# Mutating a minibinder against general stress protein 26

The starting design is a 67-residue minibinder that lays its final strand against general stress protein 26 (GSP26), with nearby strands and loops filling out the interface.

Target sequence: MNKTELEQNIVKALKNNPFCSFSTVENGKPKSRYMALFNDGMNIHLATNRRTHKVEELENNPNVSLLLGYEAGGSKEVVEIEGTCEVTKNENLREEVWNDELKAWFDGPNDPNYVILDITPVRIEYTGKDHEHQVWEQ

Starting binder: MASVRIFIPEPQRDEDGKLTPPEVLVDVRDGDREKVERYDPDDVDPVIRRLIEEARKNGAEVIVISV

Co-folded model of the target and the binder:
């Protein structure tokens, strides 16, 4: 599979699996939580409140892992993303990610606590529904 | 089939610098009906347990999400 075809499969898998286990490093130990994932092609983002502990830890250690997919009774595809995360208040990214579900948490795309977790993938492992394992590298 | 989405945000630093858990949001959908309620994190555990048990009995999907 060439890189362009693999990226197309990854993008489709991200759309099909909009929630992920998002893992950060806190004092040398992994911490994980289940979060909504937003993508525009291979551009991968999450939304969070700047005052959370995950934001403090990302400022100390930007290394992250994302795992998405569905095993029991559902999707047979899995995506594992290794990369880095930048916490950003970028206005364009906040507008791009903004949606009605975020109104429960923020006063709009200009809420000072609304920040974007901008993911830069380094390595992505994709397992499709035919169980073929593919590796994407930057 | 009904669905239950439970949003449990991570604790956030308040104006005193203390990590304080925010309100928990529960979104229950059944067909065209939707009910959204907010709970104090100190009071929510029995509510969550009851909702999960009811969802399992009715075959409803339950998902817990952080923010």
């Amino acid at each position: 599979m060439n890189k362009t075809e693999l990226e197309q499969n990854i993008v489709k898998a991200l759309k099909n699996n909009p929630f992920c286990s998002f893992s950060t490093v806190e004092n040398g130990k992994p911490k994980s939580r289940y979060m909504a994932l937003f993508n525009d092609g291979m551009n991968i983002h999450l939304a969070t409140n700047r005052r959370t502990h995950k934001v403090e830890e990302l400022e100390n250690n930007p290394n992250v892992s994302l795992l998405l997919g569905y095993e029991a009774g559902g999707s047979k595809e899995v995506v594992e993303i290794e990369g880095t995360c930048e916490v950003t208040k970028n206005e364009n990214l906040r507008e791009e990610v903004w949606n009605d579900e975020l109104k429960a948490w923020f006063d709009g795309p200009n809420d000072p606590n609304y920040v974007i977790l901008d993911i830069t993938p380094v390595r992505i492992e994709y397992t499709g529904k035919d169980h073929e394992h593919q590796v994407w590298e930057q | 089939m009904a669905s239950v989405r439970i949003f449990i945000p991570e604790p956030q630093r308040d104006e005193d610098g203390k990590l304080t858990p925010p309100e928990v949001l529960v979104d229950v959908r059944d067909g065209d009906r939707e009910k959204v309620e907010r709970y104090d994190p100190d009071d929510v555990d029995p509510v969550i347990r009851r909702l999960i048990e009811e969802a399992r009995k009715n075959g409803a999907e339950v998902i817990v999400i952080s923010v």

The binder's Ser66 pairs backbone to backbone with the target's Tyr34. Binder residues Phe7, Pro9, Leu25 and Val67 gather around target Trp105, while Ile63 and Ile65 rest on target Phe19. All structures and outcomes here come from computation, and no affinity has been measured.

## V36T, I63L and S66D

With V36T, I63L and S66D, the design is expected to be a much weaker binder. The binder's Val36 has no lasting target contact, Ile63 lies against target Phe19, and Ser66 pairs with target Tyr34. The variant cannot be placed reliably, leaving the responsible mutation unclear.

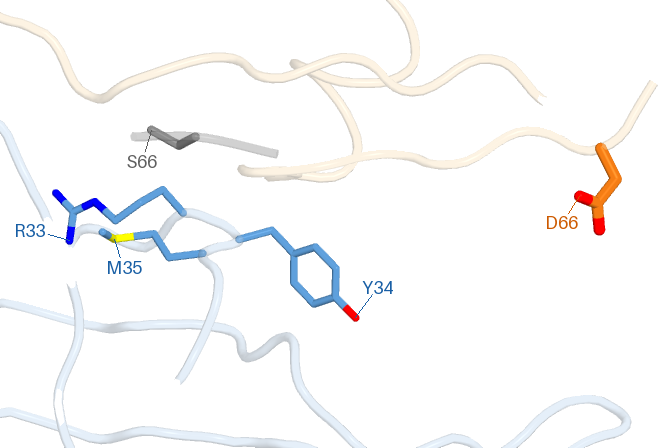
S66D laid onto the earlier design's pose near target Arg33, Tyr34 and Met35, with the old side chain gray, the new one orange and target residues blue. Only one of the repeated predictions is pictured each time, with dashes for its possible hydrogen bonds; only those that persist from model to model count as bonds in the text.

## R5Y and F7M

The pair R5Y and F7M is predicted to be deleterious. Tyrosine cannot reproduce Arg5's salt bridge to target Glu101, and methionine lacks the ring that Phe7 sets against target Trp105. Either loss could matter, but the modelled placement is too uncertain to say.

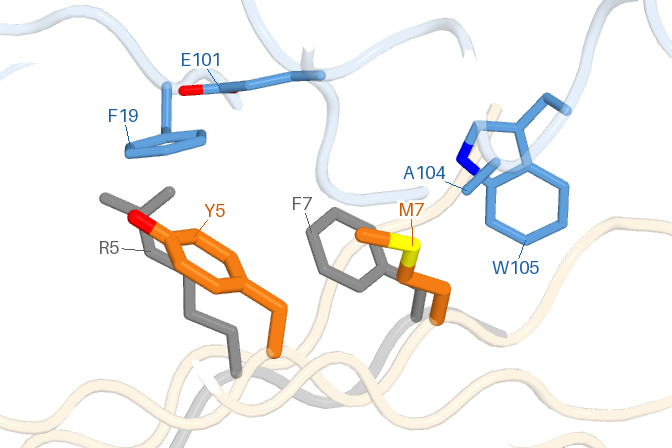
R5Y and F7M with target Phe19, Glu101, Ala104 and Trp105.

## E10D and S66V

Combining E10D and S66V is predicted to be strongly deleterious, and no dependable binding arrangement emerges. The binder's Glu10 forms salt bridges with target Arg33 and Lys54 and hydrogen-bonds to the Lys54 backbone. Aspartate may be too short for this, while valine adds a greasy branch beside target Arg33.

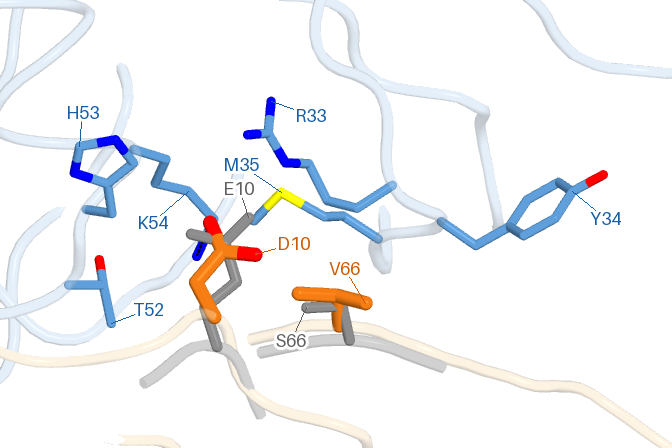
E10D and S66V with target Arg33, Tyr34 and Lys54.

## R5A and E10G

A much weaker binder is expected from R5A and E10G. Together they remove the side chains that form salt bridges with target Glu101, Arg33 and Lys54, which plausibly explains why the model cannot settle on a placement.

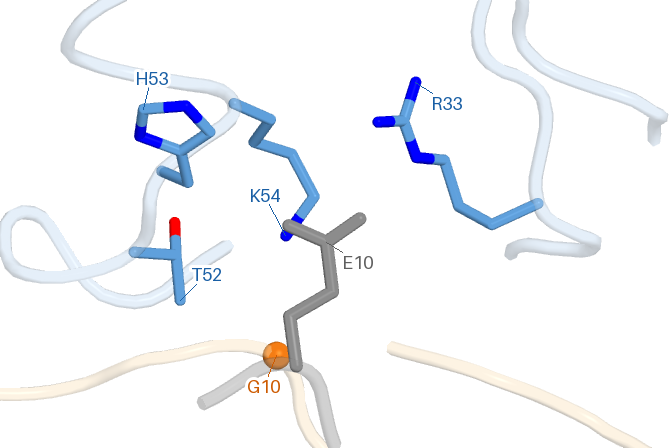
E10G laid onto the earlier design's pose beside target Arg33, Thr52, His53 and Lys54.

## E10P and V64K

E10P with V64K is predicted to be highly deleterious, with no trustworthy complex. Proline removes Glu10's carboxylate and constrains the binder's loop, while lysine puts a charge where Val64 only grazes target Tyr34. Suspicion grows around Glu10, though it has not been changed alone.

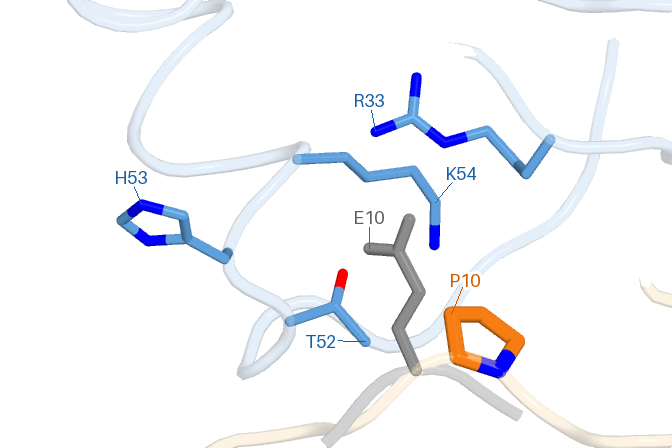
E10P laid onto the earlier design's pose beside target Arg33, Thr52, His53 and Lys54.

## F7M, L25E and I63G

The design carrying F7M, L25E and I63G is expected to be a far weaker binder. Originally, Phe7 and Leu25 cover target Trp105, and Ile63 covers target Phe19. The new placement is unreliable, but a charge beside tryptophan and a glycine in a strand both look costly.

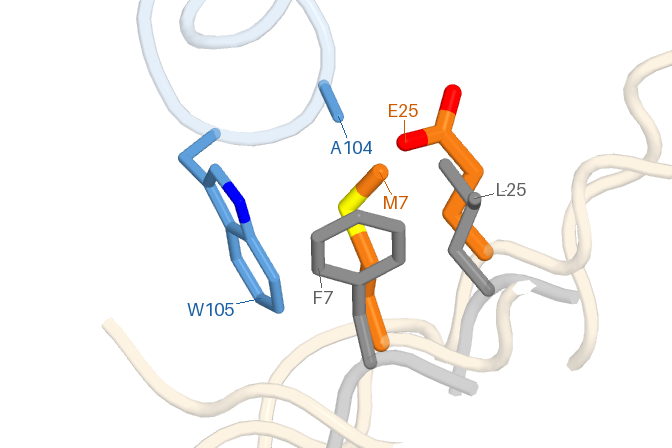
F7M and L25E near target Ala104 and Trp105.

## E10D, R13K and R38H

Although chemically modest, E10D, R13K and R38H are predicted to be strongly deleterious together. Shorter side chains could disturb Glu10's network, Arg13's salt bridge to target Glu56, and Arg38's hydrogen bond to the backbone of target Ala104. Without a credible complex, the cause stays open.

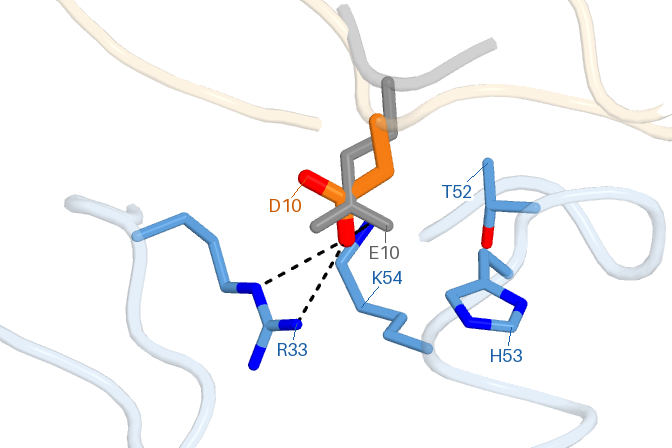
E10D with target Arg33, Thr52, His53 and Lys54.

## Q12V and S66D

Q12V and S66D yield what is expected to be a stronger binder, which becomes the best design so far. Val12 keeps glutamine's packing against target Asn49 and Arg51. Asp66 preserves the pairing with target Tyr34 and adds a salt bridge to target Lys54, a plausible source of the gain.

Nearby, the binder's Glu10 loses its bridge to target Arg33 but gains a hydrogen bond to the backbone of target His53, and Val67's backbone bonds to target Thr48. Arg13 stops packing against target Glu56, and Arg38 loses its hydrogen bond. S66D was also in the first design, so that setback probably involved V36T or I63L.

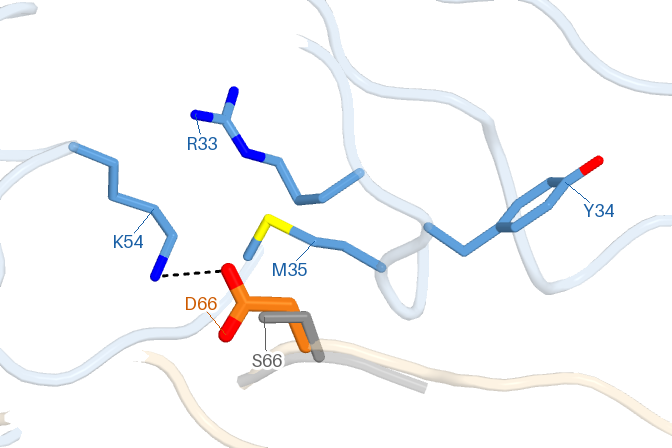
S66D with target Arg33, Tyr34, Met35 and Lys54.

## E23R and V64I

Adding E23R and V64I is predicted to be beneficial, and both are carried forward. Glu23 only brushes target Trp105, whereas Arg23 hydrogen-bonds to it through its own backbone and also bonds to the backbone of target Ala104. Losing a negative charge may suit this helix end, where backbone carbonyls are typically exposed.

Ile64, like valine, hardly meets target Tyr34. The binder's Phe7 now reaches target Phe19, although its Asp27 and Glu34 sit near the similarly charged target Glu101.

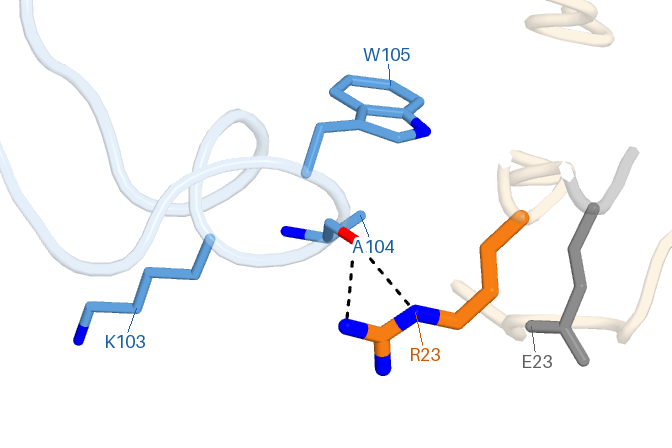
E23R beside target Lys103, Ala104 and Trp105.

## R23I and I63V

The combination of R23I and I63V is predicted to be neutral and is not kept. Ile23 retains the backbone bond to target Trp105 but loses the bond to target Ala104, suggesting that arginine is not essential. Val63 gives up target Phe19 while keeping target Tyr34, which the binder's Ile65 now also touches.

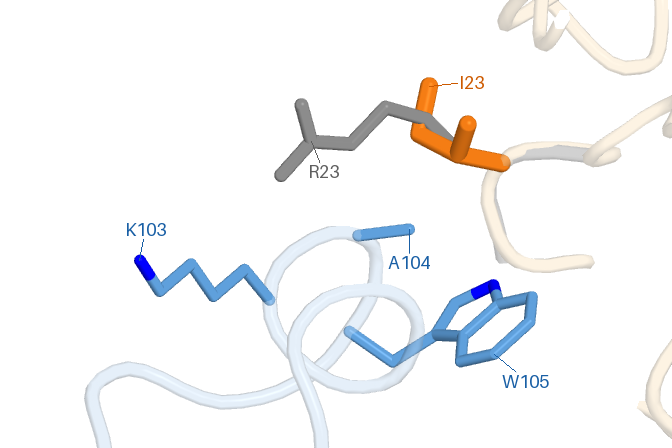
R23I beside target Lys103, Ala104 and Trp105.

## R38E, D66E and V67K

Introducing R38E, D66E and V67K is expected to make a much weaker binder, with no convincing placement. The charge reverses where Arg38 meets target Ala104, and the acid that bridges to target Lys54 lengthens. Lysine also replaces the compact Val67 against target Trp105, perhaps forcing a charge into a nonpolar spot.

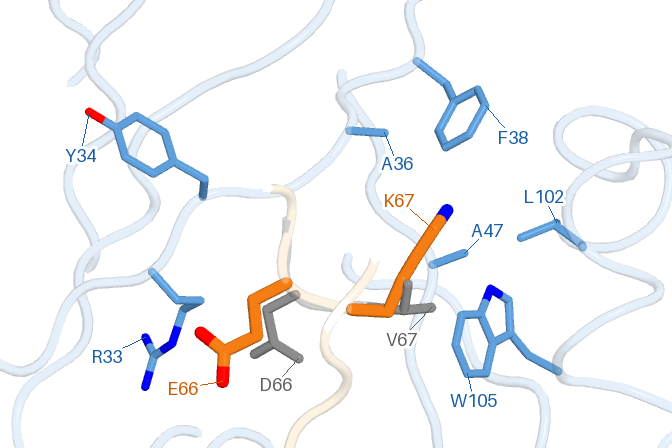
D66E and V67K among target Arg33, Tyr34, Ala36, Phe38, Ala47, Leu102 and Trp105.

## R5M and V12T

R5M plus V12T is predicted to be deleterious. By now the binder's Arg5 leans on target Phe19, and methionine does likewise. Thr12 matches valine's packing against target Asn49 and Arg51. The unchanged contacts do not explain the decline.

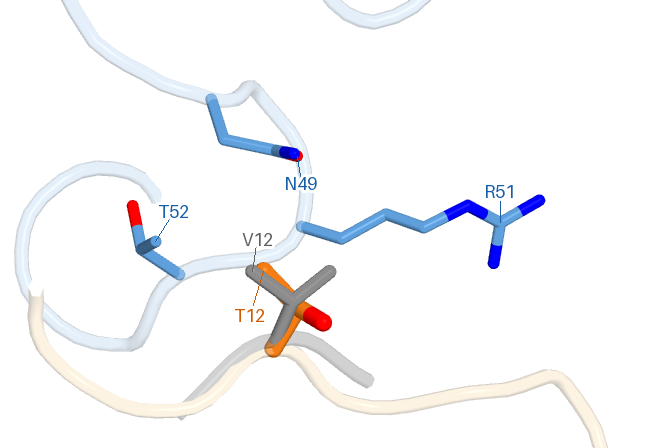
V12T with target Asn49, Arg51 and Thr52.

## I65W, D66E and V67N

A far weaker binder is expected when I65W, D66E and V67N rewrite the C-terminus. Tryptophan may crowd the space Ile65 fills against target Phe19 and Met35, glutamate may overshoot target Lys54, and asparagine makes the contact with target Trp105 polar. These remain guesses, since the complex is poorly defined.

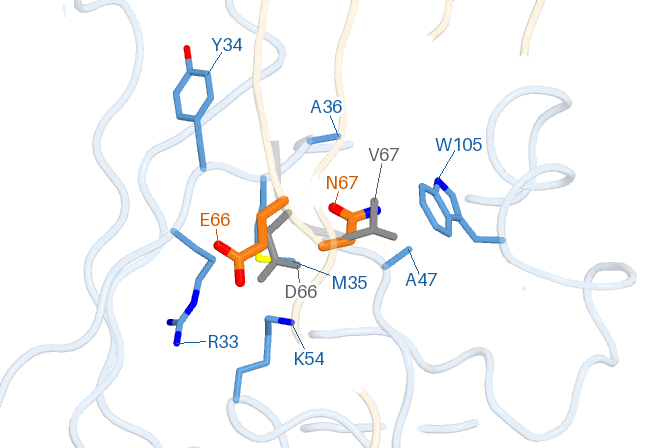
D66E and V67N with target Arg33, Tyr34, Lys54 and Trp105.

## R38V, P46E and K57E

Together, R38V, P46E and K57E are predicted to be beneficial, giving a new best design so far. Val38 rests on target Ala104 as arginine did, and the binder's Arg23 now packs there too. Positions 46 and 57, on the binder's helix, make no lasting target contact before or after. Overall charge or folding might contribute, but no mutation can be singled out.

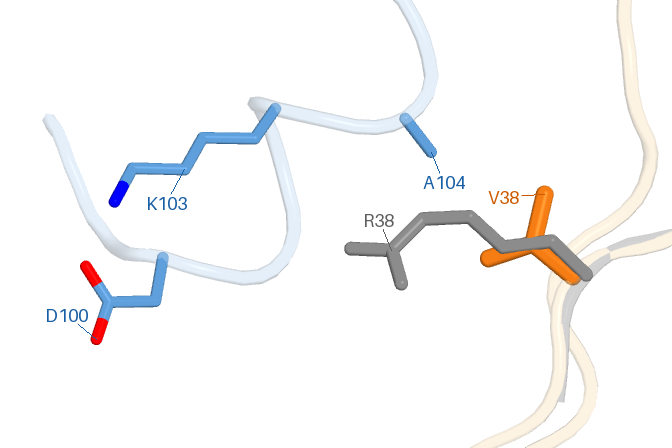
R38V near target Asp100, Lys103 and Ala104.

## P22F and R23W

With P22F and R23W, the prediction is for a much weaker binder. Phe22 loses proline's slight contact with target Trp105. Trp23 keeps the backbone bond there but loses both contacts with target Ala104. Because isoleucine was tolerated at 23, bulk or the loss of proline's rigidity seems a likelier cause than losing arginine. Elsewhere, the binder's Arg13 no longer pairs backbone to backbone with target Arg51, though its backbone still bonds to that residue.

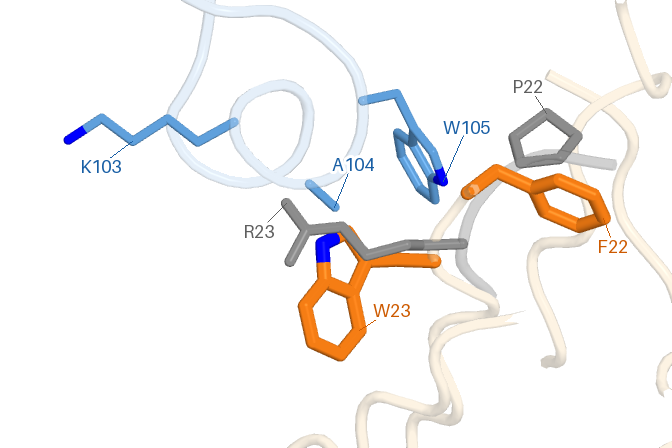
P22F and R23W beside target Lys103, Ala104 and Trp105.

## I64L and I65V

I64L and I65V are predicted to be neutral, so neither is adopted. Leu64 remains at the fringe of target Tyr34, and Val65 still meets target Phe19 and Met35. Modest aliphatic swaps appear to preserve this packing.

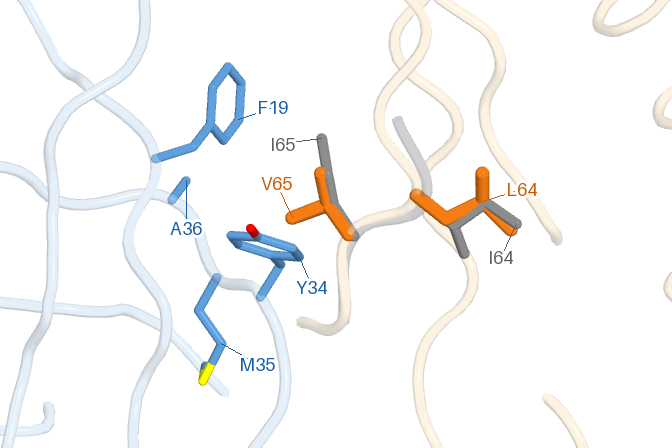
I64L and I65V with target Phe19, Tyr34, Met35 and Ala36.

## What GSP26 wants from a binder

The best design overall carries Q12V, E23R, R38V, P46E, K57E, V64I and S66D. It has a confidently modelled interface and is expected to be a much stronger binder than the start.

Final binder: MASVRIFIPEPVRDEDGKLTPPRVLVDVRDGDREKVEVYDPDDVDEVIRRLIEEARENGAEVIIIDV

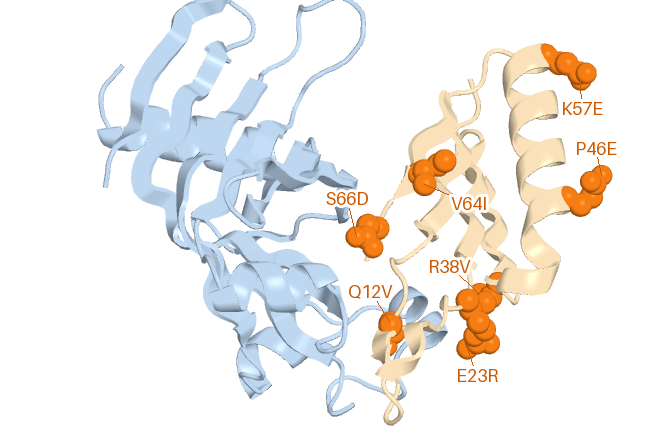
The final complex, with the target pale blue, the binder pale orange and side chains that differ from the start as orange spheres.

The predictions favor two acids facing target Lys54: Glu10, which also bonds to the target's backbone, and Asp66, which pairs with target Tyr34. They favor nonpolar cover for target Trp105 from binder Phe7, Pro9, Leu25 and Val67, and modest aliphatic residues at 63 and 65 near target Phe19, Tyr34 and Met35. At the edges, they favor Val12 against target Asn49 and Arg51, and Val38 and Arg23 against target Ala104, though isoleucine appears acceptable at 23.

The predictions disfavor replacing the binder's Glu10, lengthening Asp66, putting polar groups at 25 or 67, and adding bulky aromatics at 22, 23 or 65. Because every mutation came with others, these preferences are inferred from combinations.